Student: Which surface of the target does the binder cover?

Tutor: It lies across a short strand and the neighboring helices and loops of adenylyl-sulfate kinase from Verrucomicrobium, where hydrophobic side chains mix with charged ones. All structures and outcomes here reflect a model's prediction of the interface, not laboratory measurement.

Student: The target sequence is MTACSSCPPPSAHSSQPVYWFYGRSGAGKTTLLWEVAARLEERGRKVFCLDGDELRRGLCRDLGFTEEHRNENHRRAAEVAGLAAQQGLTVLVATMAPRAAYRDAVAAVLGQRLRWFYVNASLETCCRRDPKGLYQRPSGAGHPQDVPFEPPAGEHLHVTLNTEETSIASCVAIALEQIAREECSADGVEVSP

The starting minibinder is MKLTEKEQVRNLLQAIIDVQEKFGSFSKPPASKEEIREFLLKKGFVNPEMAVNLLDKIQKKLQ

Folding the sequences together gives this model.
């Protein structure tokens, strides 16, 4: 299935990208999403955020943790993100997206709007951090390892943010630089070297 | 009681959740734009039309 709209004529607002942070639970996705959002808001941007924990509190509260439900969770998030982007909002999403199939489902919805930010940290580090206590859940009850995390490859790798090796501040700066480049390209505005 | 534009954008996810709770899940007929507008005005949205349009599209898309 081909993604989404071609770039529309110069009504600009419909071309907003969707920036999707993904990676293991505990890798730093939520922290990065909110820090990036805060910086974008300081620059006058209208930022709409979808975080996986909040999705399960509402938009996806009817969904459990089966493969089918996890895929539907990602599909719903992608549909909402795309609609928000069409309204001219800057959209940031954070989910685990552990399977290539879920990432493909997101890409099928969002097409050329989609920009992946892979938030990379080892399983050992994520388990040690465990800021939400999810690694303490029983198997089958939403434990992050209920679904193996497939290594990202190919079209799932736009930007990698290595939170083990790089400070949160540096990862935020990397994400903001990429976002600035994308928005200048989308608007046809020349990016200064 | 009145939300700034920044607060309205930051509250959009909660607004989606609240509309689904008030007017039903994806298996129910969608609420009208007028019903959504009235609900959001009570929630403090001052200029709700962007949010109304977004919520209307979400209901129809995810139904």
């Amino acid at each position: 299935m081909t993604a989404c709209s071609s770039c529309p004529p110069p009504s600009a607002h419909s071309s907003q990208p969707v920036y999707w942070f993904y990676g293991r639970s505990g890798a730093g996705k939520t922290t990065l999403l909110w820090e990036v959002a805060a910086r974008l808001e300081e620059r006058g941007r209208k930022v709409f955020c979808l975080d996986g924990d909040e999705l399960r509190r509402g938009l996806c509260r009817d969904l459990g943790f089966t493969e089918e439900h996890r895929n539907e969770n990602h599909r719903r998030a992608a549909e909402v993100a795309g609609l928000a982007a069409q309204q001219g909002l800057t959209v940031l999403v954070a989910t685990m997206a552990p399977r290539a199939a879920y990432r493909d489902a997101v890409a099928a919805v969002l097409g050329q709007r989609l920009r992946w930010f892979y938030v990379n940290a080892s399983l050992e580090t994520c388990c040690r951090r465990d800021p939400k206590g999810l690694y303490q859940r029983p198997s089958g009850a939403g434990h992050p390892q209920d679904v193996p995390f497939e290594p990202p490859a190919g079209e799932h790798l736009h930007v990698t943010l290595n939170t083990e090796e790089t400070s949160i501040a540096s990862c935020v700066a990397i994400a903001l630089e990429q976002i600035a480049r994308e928005e200048c390209s989308a608007d046809g505005v020349e990016v200064s070297p | 009681m009145k939300l700034t534009e920044k607060e309205q954008v930051r509250n959009l996810l909660q607004a989606i959740i609240d509309v689904q709770e008030k007017f039903g899940s994806f298996s129910k007929p969608p609420a009208s734009k007028e019903e959504i507008r009235e609900f959001l005005l009570k929630k403090g949205f001052v200029n709700p039309e962007m949010a109304v349009n977004l919520l209307d599209k979400i209901q129809k898309k995810l139904q």

In the binder's third helix, K61 forms a salt bridge with target E79 and touches target L83. What does K61->Q do?

Tutor: It is computed to be unfavorable. The model cannot place this variant reliably, so its contacts are unknown. Glutamine is neutral, and losing the attraction to E79 is a likely cost.

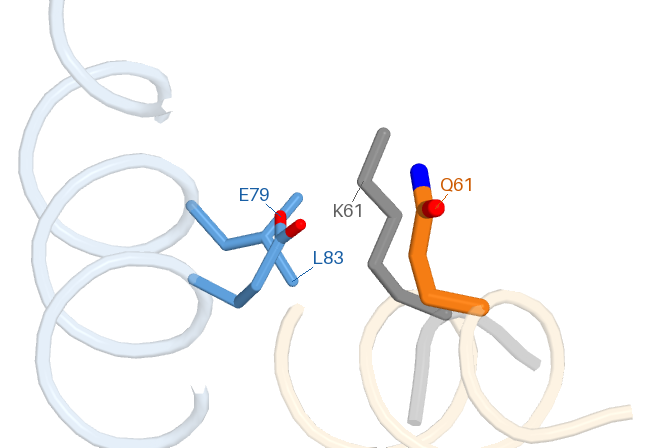
K61->Q overlaid on the earlier pose near target E79 and L83, with the old side chain gray, the new one orange and target residues blue. Only one of the repeated predictions is pictured each time, with dashes for its possible hydrogen bonds; some don't hold up in repeat predictions, and the text doesn't count them.

Student: Binder K6, in the first helix, rests against target E41. What about K6->E?

Tutor: This change is computed to be unfavorable, and the binder's position becomes uncertain. A negative charge beside E41 would probably be repelled.

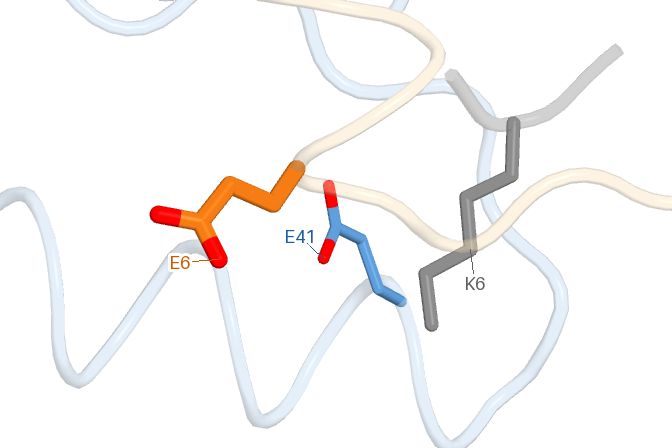
K6->E overlaid on the earlier pose beside target E41.

Student: Next door, binder E5 lies along target K46 and forms a salt bridge with it. How does E5->D fare?

Tutor: It is computed to be unfavorable, with no dependable placement. Aspartate keeps the charge but is one carbon shorter, so it may not reach K46 as well.

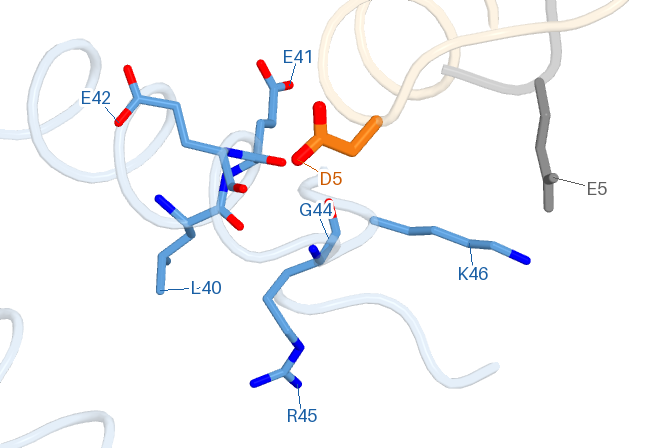
E5->D overlaid on the earlier pose near target R45 and K46.

Student: Binder L13, within the first helix, touches target L50 and E54. What happens with L13->P?

Tutor: The change is computed to be strongly favorable, and this variant becomes the best design so far. P13 sits against target F48 instead. Proline usually disrupts helices, but here its compact ring, or a bend it introduces, may let the helix settle against the target's strand.

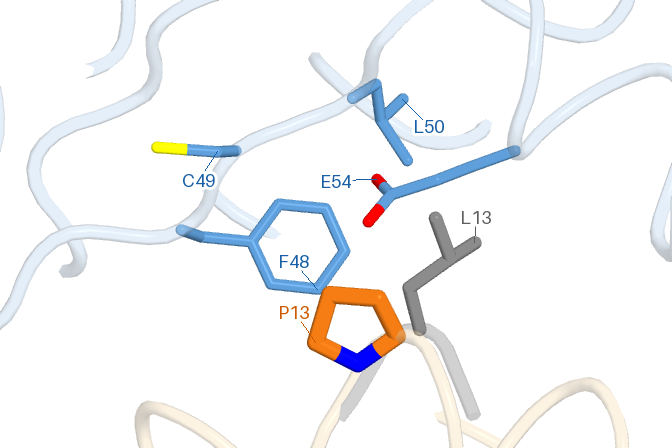
L13->P with target F48, C49, L50 and E54.

Student: With P13 in place, consider binder L54 in the third helix, which meets target L83, A84 and Q87. What about L54->A?

Tutor: That is computed to be strongly unfavorable, and the model finds no convincing arrangement. Alanine probably leaves a gap where leucine fills a largely hydrophobic patch.

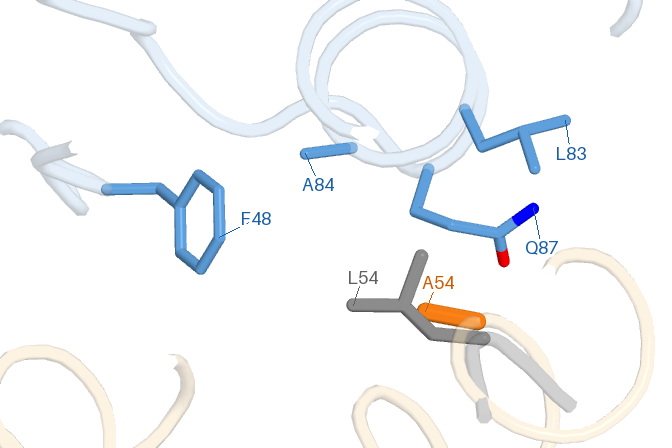
L54->A with target F48, L83, A84 and Q87.

Student: In the best design so far, binder K6 only grazes target E41. What does K6->Q give?

Tutor: It is computed to be favorable, so Q6 is carried forward with P13. The glutamine touches E41 and hydrogen bonds to the backbone of target E41 and R45. Elsewhere, binder V9 gains contact with target F48, binder P13 with target L50, and binder I17 with target R57. A neutral amide may anchor this end of the helix without the repulsion expected from glutamate.

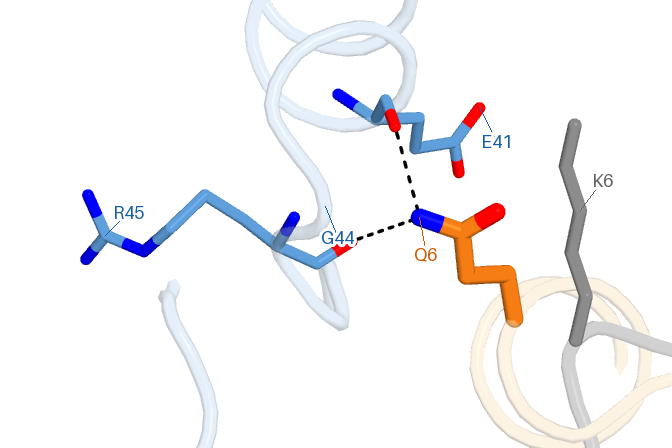
K6->Q with target E41, G44 and R45.

Student: Farther along that helix, binder I16 touches target L59. How does I16->F compare?

Tutor: This variant is computed to be strongly unfavorable. F16 still touches L59, but binder K57 loses contact with target L83. The larger ring may shift the third helix, though the contacts say little about why the penalty is so large.

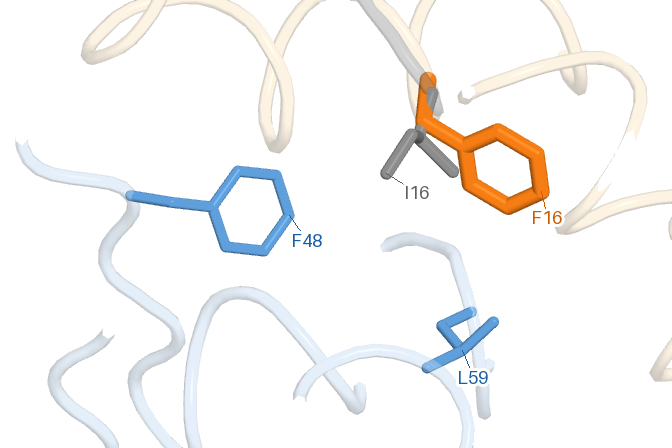
I16->F with target F48 and L59.

Student: Binder V9, also in the first helix, nestles against target K46, V47, F48 and L89. And V9->M?

Tutor: The change is computed to be strongly unfavorable. M9 keeps K46 and L89 but loses V47 and F48, and binder Q6 loses its hydrogen bond to the target R45 backbone. The longer side chain probably holds the helix away from the strand.

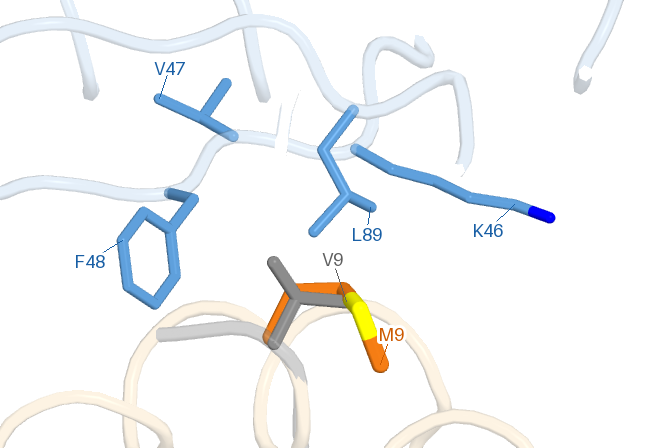
V9->M with target K46, V47, F48 and L89.

Student: Its neighbor, binder R10, touches target W34 and forms a salt bridge with target E41. What does R10->P do?

Tutor: It is computed to be strongly unfavorable, leaving the binder without a reliable position. Proline cannot make the salt bridge, and it may also distort the helix.

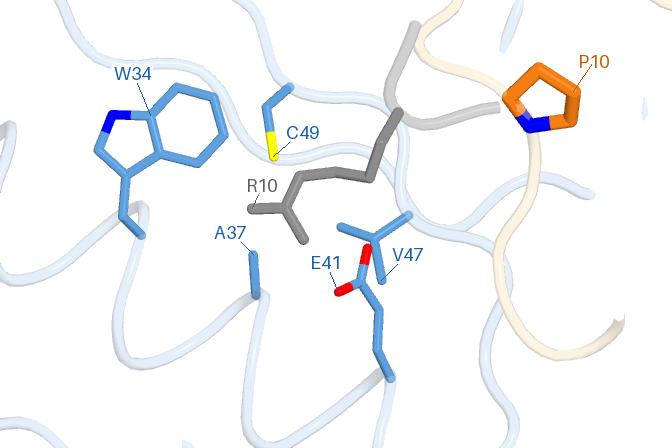
R10->P overlaid on the earlier pose near target W34 and E41.

Student: Binder I17, later in the first helix, contacts target R57 and G58. What about I17->V?

Tutor: That is computed to be about neutral, and the best design so far keeps I17. V17 retains G58 but not R57, while binder Q20 gains contact with target L59 and a hydrogen bond to its backbone. The gains may offset the loss.

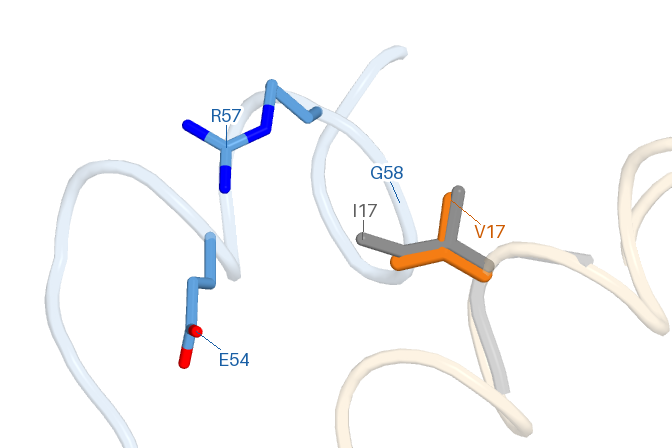
I17->V with target E54, R57 and G58.

Student: Back to binder L54, against target L83, A84 and Q87. How does L54->W fare?

Tutor: It is computed to be strongly unfavorable, and the model cannot settle on a placement. Tryptophan is probably too bulky. Together with the alanine result, this suggests a space suited to leucine's size.

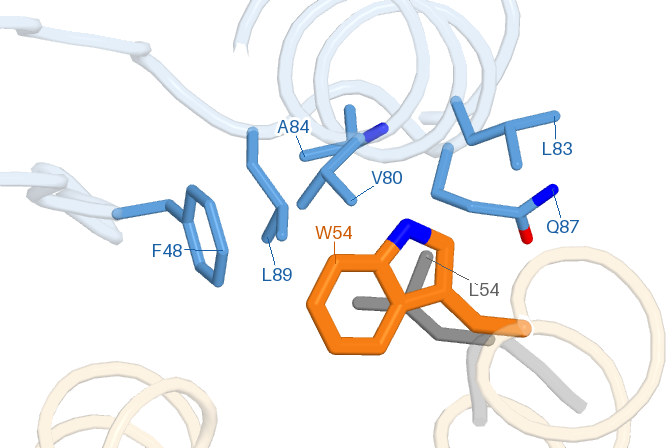
L54->W with target F48, V80, L83, A84, Q87 and L89.

Student: What about R10->S, at the binder arginine that touches target W34 and pairs with target E41?

Tutor: This change is computed to be strongly unfavorable, with no trustworthy pose. Serine is polar but short and uncharged. Since it lacks proline's backbone constraint, the missing arginine seems the shared problem.

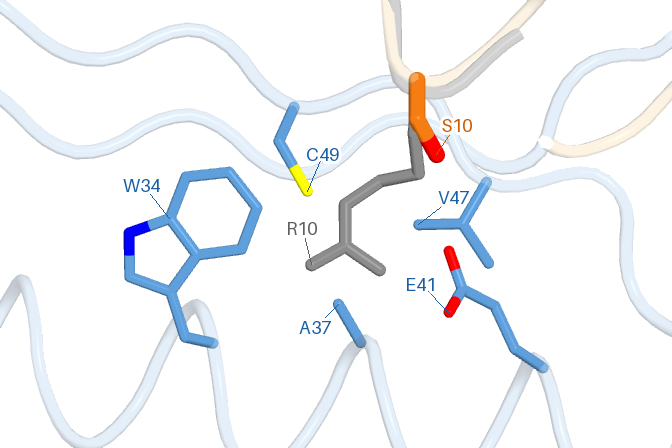
R10->S with target W34, A37 and E41.

Student: Binder F45 sits in a loop and makes no consistent contact with the target. What happens with F45->Y?

Tutor: The variant is computed to be favorable, and Y45 joins P13 and Q6 in the best design so far. The tyrosine has no consistent target contact either, but the interface shifts. Binder Q6, I17 and Q20 gain contact with target K46, E54 and G58, respectively. Binder Q6, P13 and M50 stop resting against target E41, L50 and Q87, respectively. The added hydroxyl may alter how the binder holds its helices, but the contacts do not establish a cause.

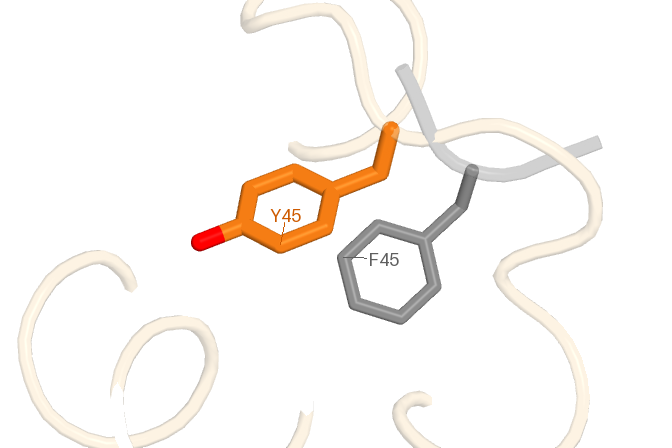
F45->Y with the old binder overlaid on the new pose and no target residue close enough to draw.

Student: Binder V9 still meets target K46, V47, F48 and L89. What does V9->I do?

Tutor: It is computed to be unfavorable. I9 keeps the other contacts but loses V47, and binder Q6 loses contact with target K46. As with methionine, extra bulk seems to spoil a close fit, even though isoleucine shares valine's branching.

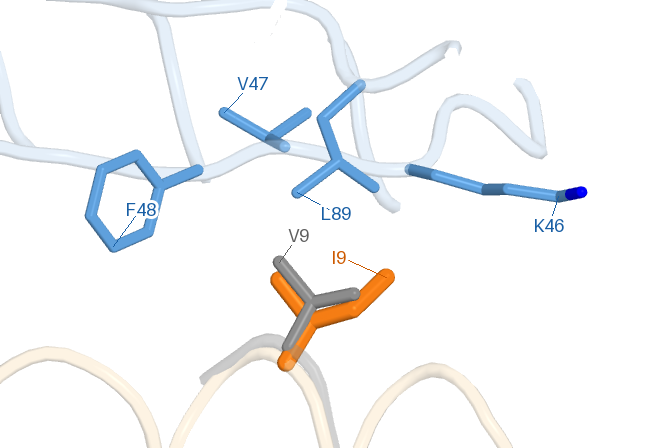
V9->I with target K46, V47, F48 and L89.

Student: Binder I16 now rests against target F48. How does I16->F fare in this setting?

Tutor: Here it is computed to be unfavorable. F16 keeps the F48 contact. Binder Q20 gains target L59, binder I17 loses target G58, and binder L54 trades target F48 for target L83. In both settings, the ring appears to disturb contacts elsewhere without finding a new partner itself.

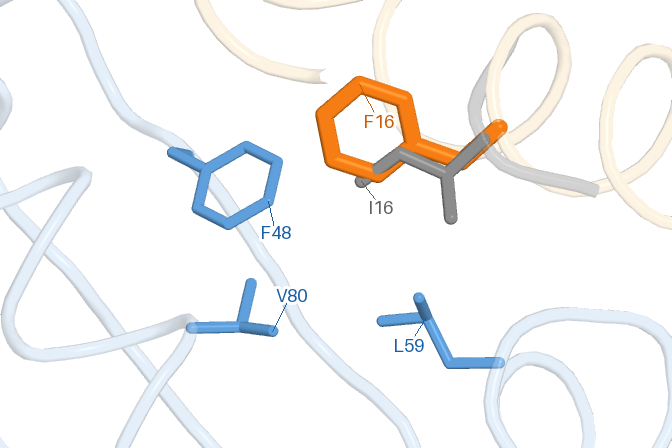
I16->F with target F48, L59 and V80.

Student: Binder R10 still has its salt bridge with target E41. What about R10->L?

Tutor: That is computed to be strongly unfavorable, and the binder's placement is again uncertain. Leucine suits a helix and offers hydrophobic bulk, but it cannot pair with E41. Proline, serine and leucine all point to a need for arginine's charge and reach.

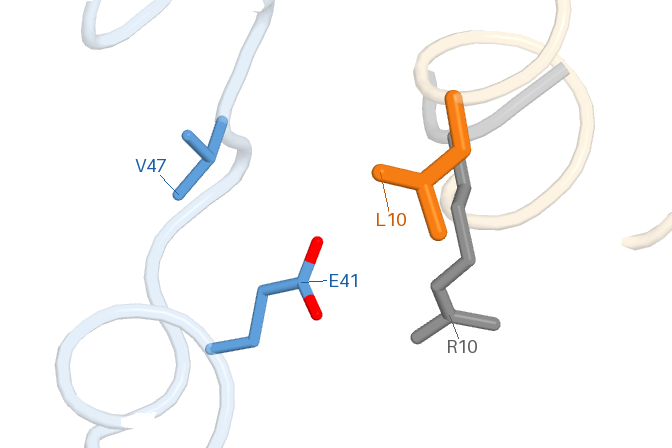
R10->L with target E41 and V47.

Student: Which design comes out best overall?

Tutor: The one combining L13->P, K6->Q and F45->Y. It is computed to be strongly favorable relative to the start, and the model is confident in its interface.

Its sequence is MKLTEQEQVRNLPQAIIDVQEKFGSFSKPPASKEEIREFLLKKGYVNPEMAVNLLDKIQKKLQ

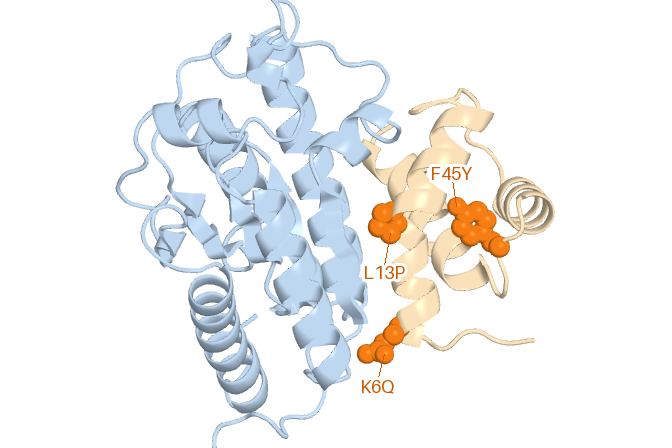
The final complex, with the target pale blue, the binder pale orange and side chains that differ from the start as orange spheres.

Student: So what does this target want from a binder?

Tutor: The predictions favor a close hydrophobic fit around target F48, which binder V9, L12, P13, I16 and L54 all touch. Size matters there: valine at 9, proline at 13, isoleucine at 16 and leucine at 54 are preferred to the alternatives tried. Binder position 17 accepts isoleucine or valine, and tyrosine at 45 seems to help indirectly.

Around that center, the predictions favor long charged side chains, with binder E5 facing target K46, binder R10 facing target E41, and binder K61 facing target E79. Binder position 6 does best with a neutral glutamine that can hydrogen bond to the target's backbone. The changes to avoid are extra bulk at binder positions 9, 16 and 54, alanine at 54, a negative charge at 6, and shortening or neutralizing the salt bridge partners.